# Reshaping a minibinder against a Pseudozyma flocculosa TUDOR domain protein

The target was the hypervirulence associated protein TUDOR domain-containing protein from Pseudozyma flocculosa.

Target sequence: MSTLMPSSTAGSIRSPPPFEPGDRVVFWTRLDGRVVKLEGLVIAVEDEQADVHTTLGQRSRVVQGVSFVNIVAWDQAIVLGFVSYH

Starting minibinder: SKEFEKQLKNLINSIGKDAKAYAKNAIKLFELLKNDPDALKEFEKRKNEVKKAVEKLSPEEQLKQLQALVKAAKKVPGAQQAYNIIKTPIINAQ

The two are predicted to dock like this:
Amino acid sequence: MSTLMPSSTAGSIRSPPPFEPGDRVVFWTRLDGRVVKLEGLVIAVEDEQADVHTTLGQRSRVVQGVSFVNIVAWDQAIVLGFVSYH
Amino acid sequence: SKEFEKQLKNLINSIGKDAKAYAKNAIKLFELLKNDPDALKEFEKRKNEVKKAVEKLSPEEQLKQLQALVKAAKKVPGAQQAYNIIKTPIINAQ
Repeated sequence: MSTLMPSSTAGSIRSPPPFEPGDRVVFWTRLDGRVVKLEGLVIAVEDEQADVHTTLGQRSRVVQGVSFVNIVAWDQAIVLGFVSYH
Repeated sequence: SKEFEKQLKNLINSIGKDAKAYAKNAIKLFELLKNDPDALKEFEKRKNEVKKAVEKLSPEEQLKQLQALVKAAKKVPGAQQAYNIIKTPIINAQ
């Protein structure tokens, strides 16, 4: 049947992006020279990076350009123990 | 369940010790929780055991484990599907 393209990269075209706007995430970023862990909402993605809206010290902020390798979905962060529960 | 206990113990024992083993164990646990409602229910009771182990790590150490997980998820057969499982809500689906 149709073999429109070689299957050498099977799954790569059909793979959904790891993150997209609206995703609730846990992420790591550098703040004042220290790595910190924060929670937030992805508002934009580009080039394997995300801009993440977060609340830091009662203030709304957007942390720009967070690499996908520094982000985990919130529900999975729960399984991995990165999110505290009451 | 015997399989759930094994996978939970493997994950906890690798936290902070072997990032590659941690990554493999995390992927296996995600697949178990997705495919076994009883395991998911038991995990809800015991998730604090994982949290307590992770809390011993600095944010930088936790990040190294996440980065190993992301790298491993990209390399395992079916890894993009496994990585999408990481993204998909498991706990809130109940």

Every structure and binding effect described here was computed rather than measured.

## Helix 4 and the C-terminal tail

Introduced into the binder, Q62→R and P89→I gave a severely compromised predicted affinity. Q62, on helix 4, had rested against target W28 and F82 and hydrogen-bonded to target K37, while P89, on helix 5, touched target D75. The variant could not be placed reliably. An arginine beside that lysine may have been repelled, but losing the rigid proline could also have mattered.

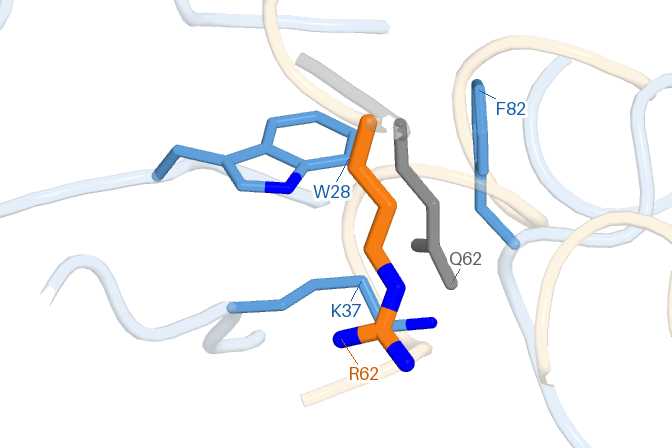
Q62→R near target W28, K37 and F82, with the variant overlaid on the earlier pose (old side chain gray, new orange, target residues blue). These views use one predicted model apiece and draw its polar contacts as dashes; the description keeps to bonds found in a majority of the models.

The variant carrying I90→A and N92→V was predicted to associate about as readily as the running best, still the starting design. These helix 5 mutations gave up a contact with target Q76 and a hydrogen bond to target D75, respectively, suggesting that neither interaction contributed much. They were not kept.

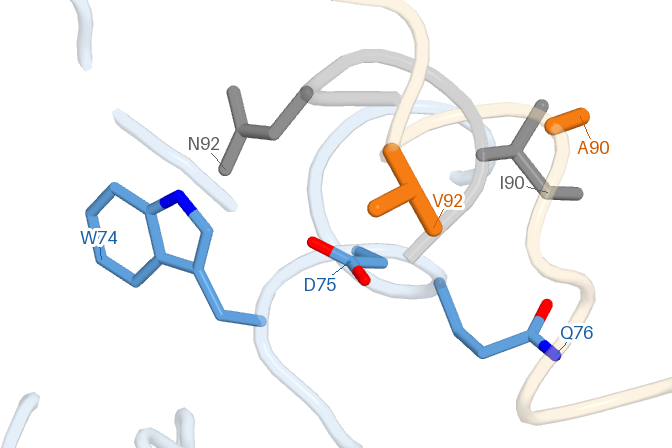
I90→A and N92→V beside target W74, D75 and Q76.

## The target's short helix and the loop beyond it

Swapping in F30→Y and L69→F left a weaker predicted binder. Position 69, on helix 4, still met target L80, but position 30, on helix 2, left target V79 and L80 for Q76. The added hydroxyl plausibly suited that aliphatic patch poorly.

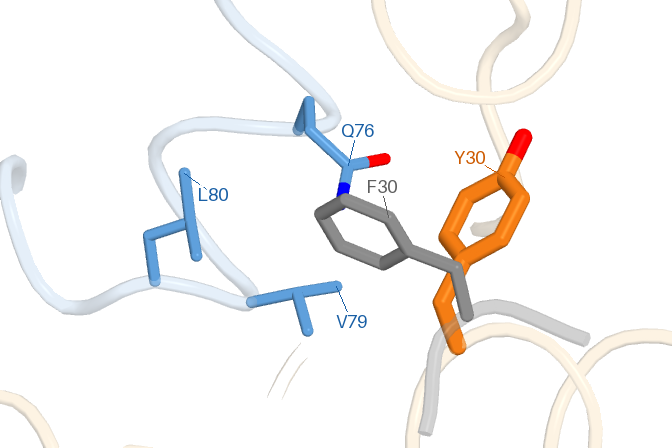
F30→Y with target Q76, V79 and L80.

For K51→R with L69→Y, predicted binding was higher, and this variant became the running best. On helix 3, the arginine reached target V83 as well as S84, while the tyrosine kept target L80 and added Q76. The pose shifted, bringing binder Y22 and A26 against target L80, with Y22 hydrogen-bonding to its backbone. Broader coverage may explain the gain, though neither mutation was isolated.

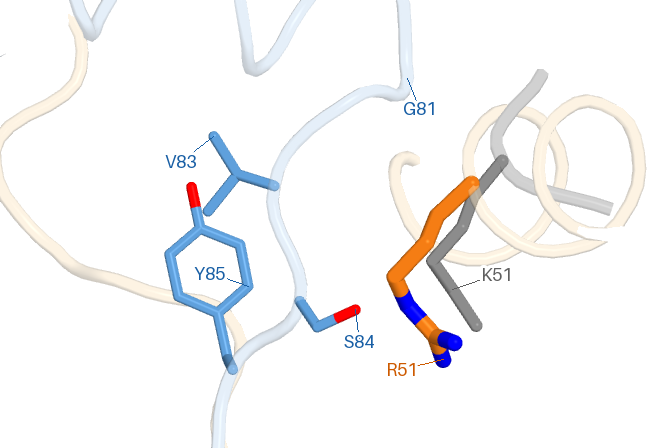
K51→R with target G81, V83, S84 and Y85.

## The G81–F82 loop and the strands around W28

Together, R51→K and P59→G compromised the modelled affinity. The lysine lost target V83. P59, at the start of helix 4, had touched target V35 and made a backbone hydrogen bond to target W28; glycine held neither, perhaps because its flexibility loosened the end of the helix.

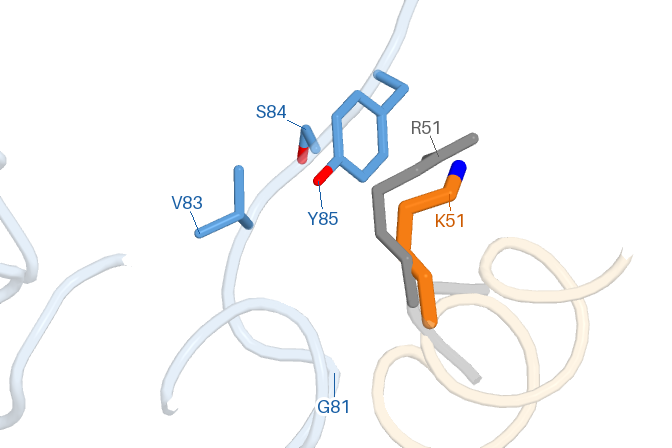
R51→K beside target G81, V83, S84 and Y85.

The L11→W, L29→Q and V54→F variant was predicted to associate far less readily than the running best. Binder L11 and L29, on helices 1 and 2, had both contacted target V79, and V54, on helix 3, had lain against target G81 and F82. No dependable pose emerged, so crowding by the larger rings is only a guess.

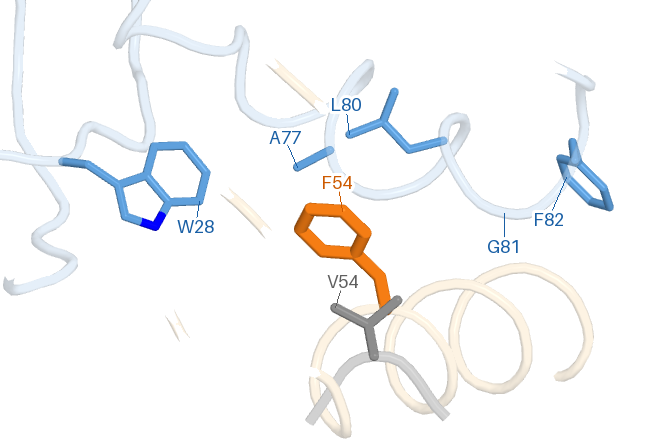
V54→F amid target W28, A77, L80, G81 and F82.

With V50→F and P59→I swapped in, the binder ended up weaker in the prediction. F50, on helix 3, added target L80 to its G81 contact, and I59 kept the bond to target W28 while spreading onto V36 and K37. However, the pose moved and binder Y22, A26 and L29 lost their packing against target V79 and L80, which may have outweighed those additions.

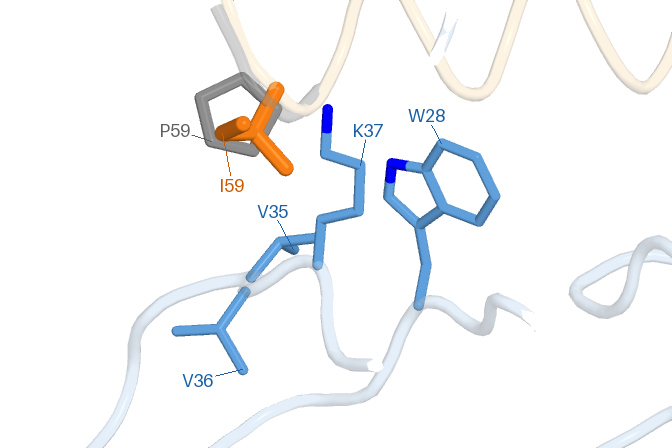
P59→I with target W28, V35, V36 and K37.

For V54→F with K74→L, computed binding was much lower. Binder K74 had only grazed target V69, so the leucine had little contact to lose. F54 still met target G81 and F82, but the binder shifted and its A26 and L29 came off the target helix. A ring against the glycine backbone may have acted as a wedge.

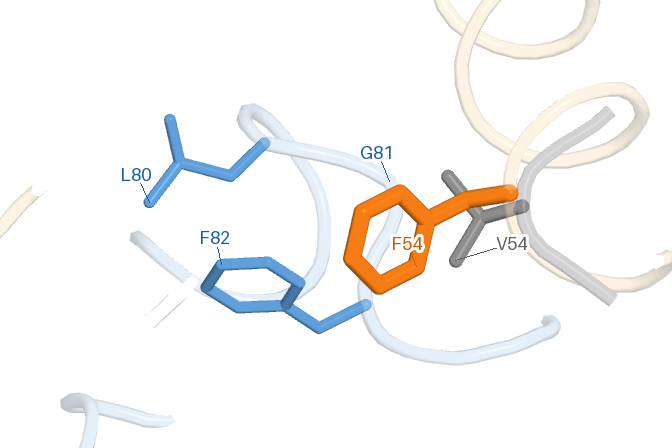
V54→F against target L80, G81 and F82.

Introducing Y22→W and P59→A reduced the predicted affinity. The tryptophan, on helix 2, still touched target L80 but lacked the tyrosine's hydrogen bond to its backbone, and the pose shifted. Alanine preserved the bond to target W28, so the cost may have lain at position 22 or in the loss of proline's rigidity.

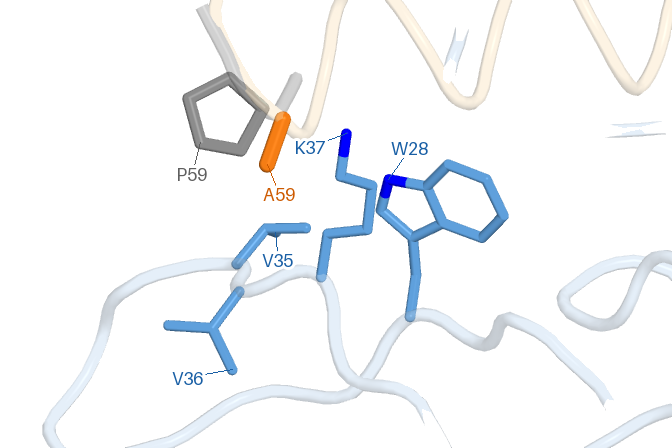
P59→A with target W28, V35, V36 and K37.

## The acidic patch and the I78–L80 surface

The K47→F and Y83→K variant was predicted to associate more readily and became the running best. On helix 3, phenylalanine offered target I78 a fully nonpolar partner. In the binder's loop, Y83 had only skimmed target D75 and Q76, whereas lysine formed a salt bridge with target D23. Either change could have supplied the gain.

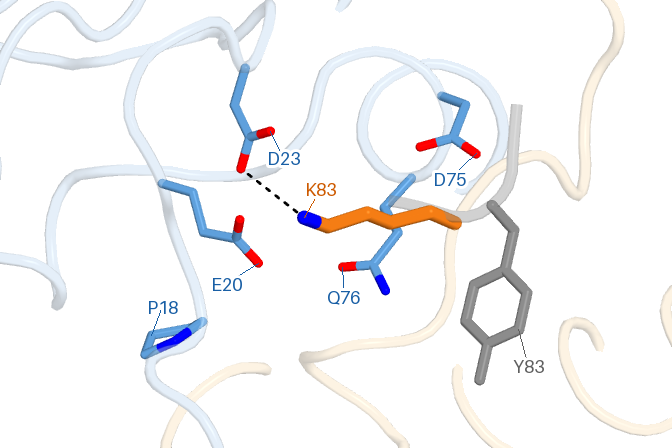
Y83→K with target P18, E20, D23, D75 and Q76.

Swapping in R51→K, Q67→M and I85→A produced a far weaker predicted binder. Methionine could not replace the helix 4 glutamine's hydrogen bond to target N70, and loop position 85 lost its backbone bond to target D75. K51 sat against target V83 and S84, where the arginine had made only glancing contacts, so the missing bonds seemed the likelier cause.

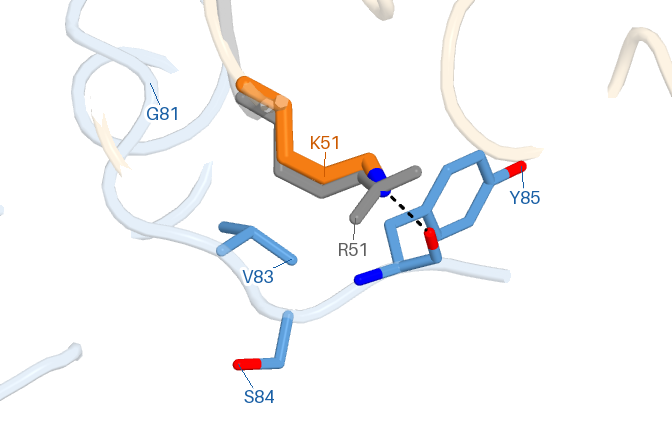
R51→K near target G81, V83, S84 and Y85.

For L11→I with L33→V, modelled binding was lower. Binder L33, on helix 2, had rested on target V79, and L11 had brushed it. Neither β-branched replacement reached it consistently, and binder L29 lost it too, suggesting that the hydrophobic cover had thinned.

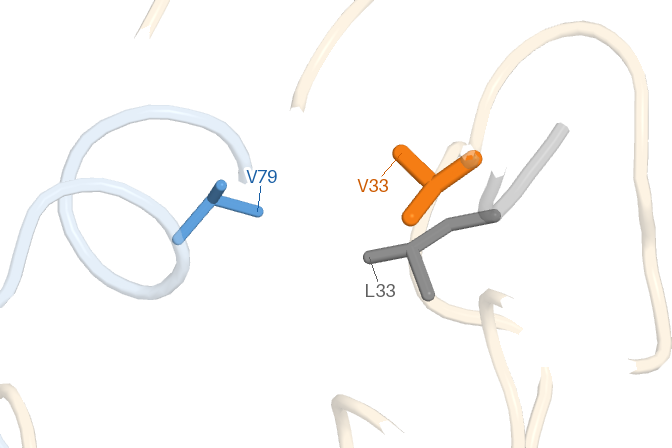
L33→V beside target V79.

Placed in the binder, F30→H, R51→K and I85→L compromised the predicted affinity. Histidine retained target Q76 but let go of V79 and L80, and the leucine lost the backbone bond to target D75. A new hydrogen bond from K51 to target S84 apparently did not compensate.

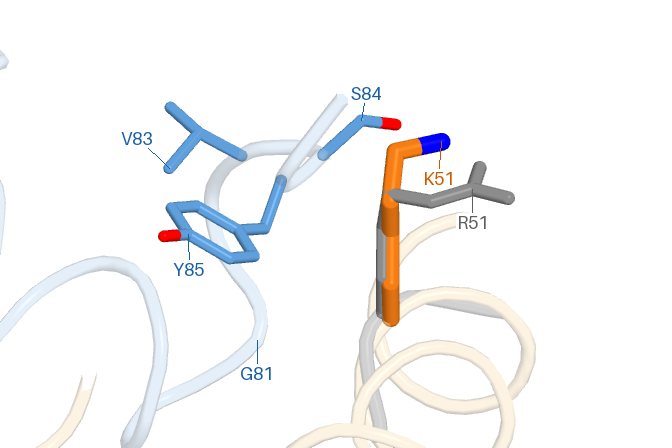
R51→K alongside target G81, V83, S84 and Y85.

## The V69–V72 backbone and the neighbouring helix

The V54→T and L66→H variant was predicted to associate about as readily as the running best, and was not kept. Threonine retained the valine's contacts and bonded to the backbone of target L80. On helix 4, histidine gave up target F82 but bonded to the backbone of target I71. Binder Y22 lost its hold on target L80, so gains and losses may have cancelled.

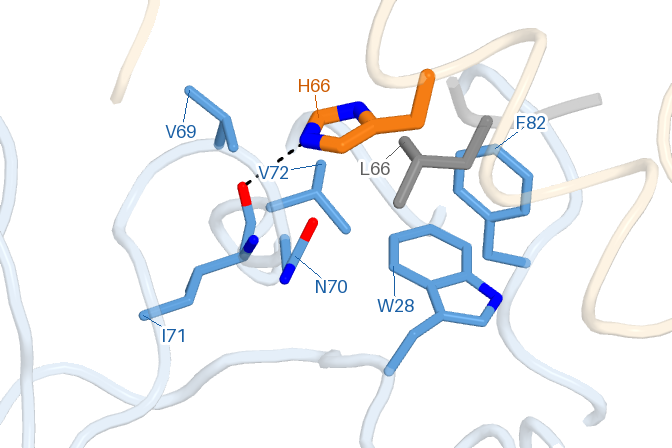
L66→H among target W28, V69, N70, I71, V72 and F82.

With L33→V, F43→Y and K83→L swapped in, the design was expected to bind much like the running best, which stayed in place. V33 and, on helix 3, Y43 largely withdrew from the target helix. L83 exchanged the salt bridge for contacts with target Q76 and V79. In the shifted pose, binder K87 paired with target D75, possibly making up the difference.

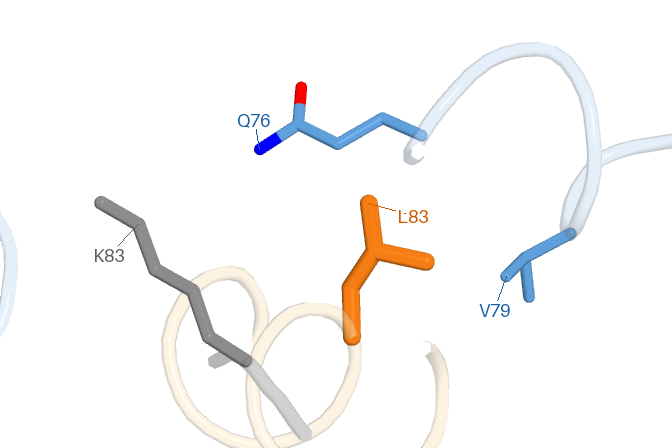
K83→L near target Q76 and V79, with the old binder overlaid on the new pose.

For A26→H with P59→A, predicted binding was lower. Histidine made fuller contact with target L80, but its helix 2 neighbours Y22, L29 and F30 each lost some packing, as though it had crowded them. A59 again kept the backbone bond to target W28, leaving its share of the decline unclear.

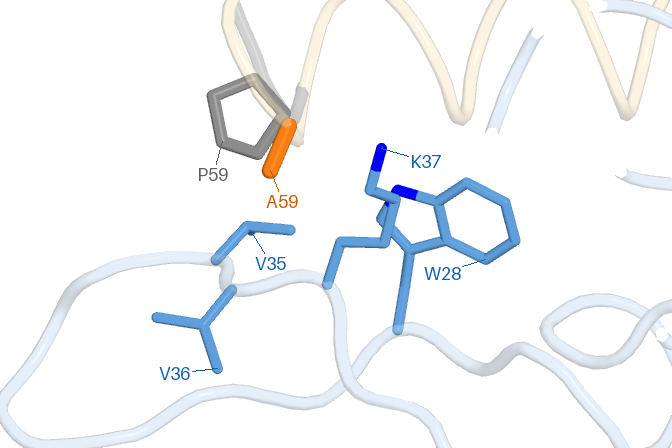
P59→A beside target W28, V35, V36 and K37.

Introduced together, F30→N and L63→E lowered the computed affinity. On helix 4, glutamate kept the leucine's contacts with target W28 and N70 and added a salt bridge to target R30. Asparagine hydrogen-bonded to target Q76 but abandoned V79 and L80, probably the more costly change.

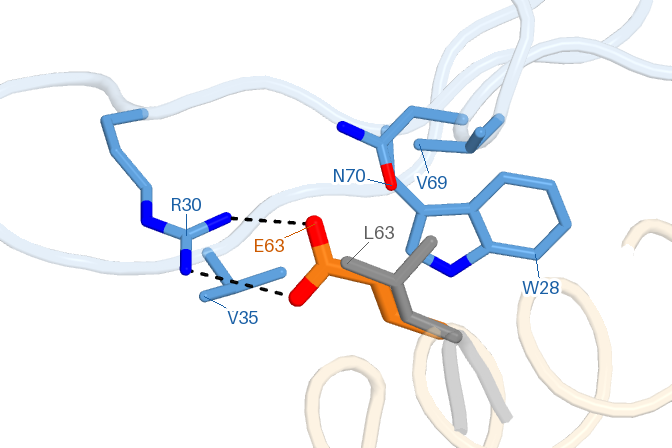
L63→E with target W28, R30, V35, V69 and N70.

The F47→W and L66→I variant was predicted to associate far less readily than the running best. Tryptophan gained target Y85, H86 and a bond to the I78 backbone. Isoleucine lost target N70 and I71, and binder Y22 and P59 lost their hydrogen bonds to the target. Bulk at 47 or β-branching at 66 may have strained the fit.

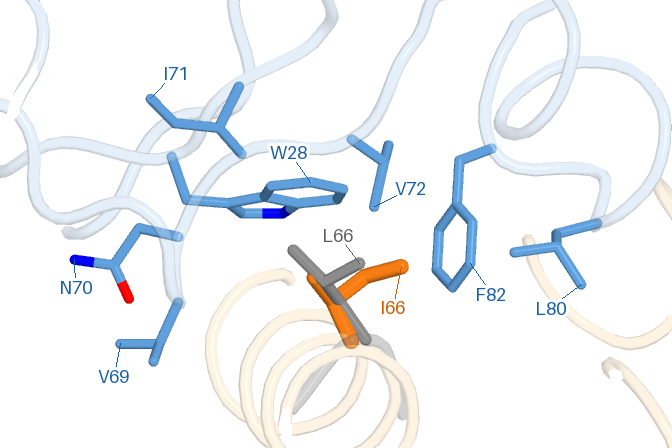
L66→I among target W28, V69, N70, I71, V72, L80 and F82.

Swapping in F30→L, V54→T and L66→N gave a stronger predicted binder, and all three were kept. L30 preserved the contacts with target Q76, V79 and L80, and T54 those with target G81 and F82. N66 stayed against target W28, V72 and F82 while hydrogen-bonding to the backbone of target V69 and I71. An amide of roughly leucine's shape satisfying that backbone is an attractive explanation, but it was never tested alone.

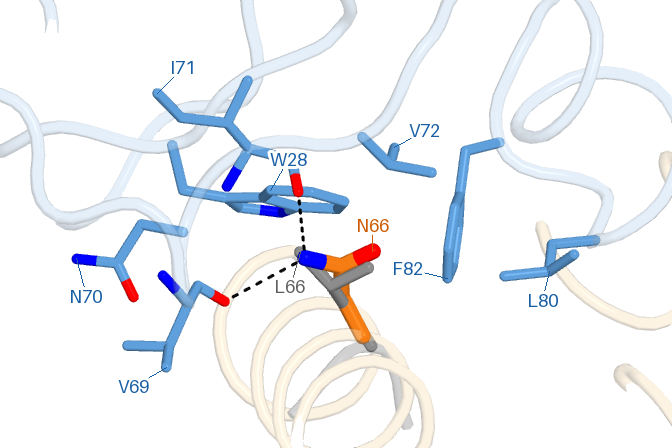
L66→N among target W28, V69, N70, I71, V72, L80 and F82.

## The interface as a whole

That last variant was the best overall, with predicted binding far better than the starting design's. It carried F30→L, K47→F, K51→R, V54→T, L66→N, L69→Y and Y83→K.

Final sequence: SKEFEKQLKNLINSIGKDAKAYAKNAIKLLELLKNDPDALKEFEKRFNEVRKATEKLSPEEQLKQNQAYVKAAKKVPGAQQAKNIIKTPIINAQ

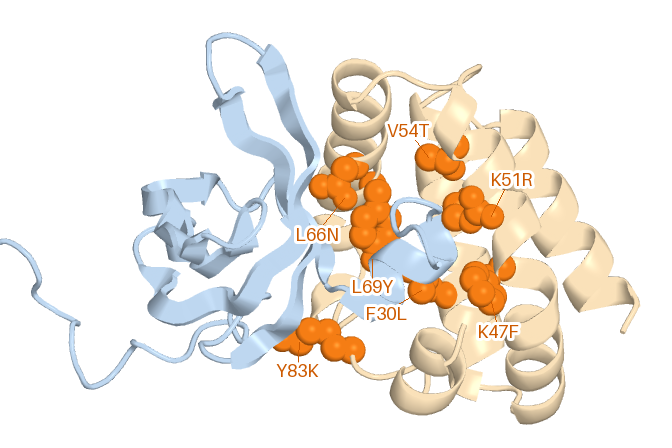
The final complex, with the target pale blue, the binder pale orange and side chains that differ from the start as orange spheres.

Because mutations always came in groups, preferences at single positions remain inferences. The predictions favored a nonpolar cradle for target I78, V79 and L80, built from binder A26, L29, L30, L33, F43 and F47, with Y22 and Y69 adding hydrogen bonds. Leucine or phenylalanine suited position 30, whereas more polar side chains slipped off the patch. Facing target G81 and F82, position 54 did best with a compact valine or threonine.

On helix 4, the predictions favored proline at 59, the hydrogen-bonding glutamines at 62 and 67, and at 66 a small amide able to reach the backbone of target V69 and I71. Arginine at 51 and lysine at 83 accompanied gains, although the salt bridge to target D23 appeared replaceable. Variants that lost the backbone bond from binder I85 to target D75 fared worse. The predictions also disfavored extra bulk at binder positions 26, 50 and 54, and often penalized new contacts that came at the expense of packing around target V79 and L80.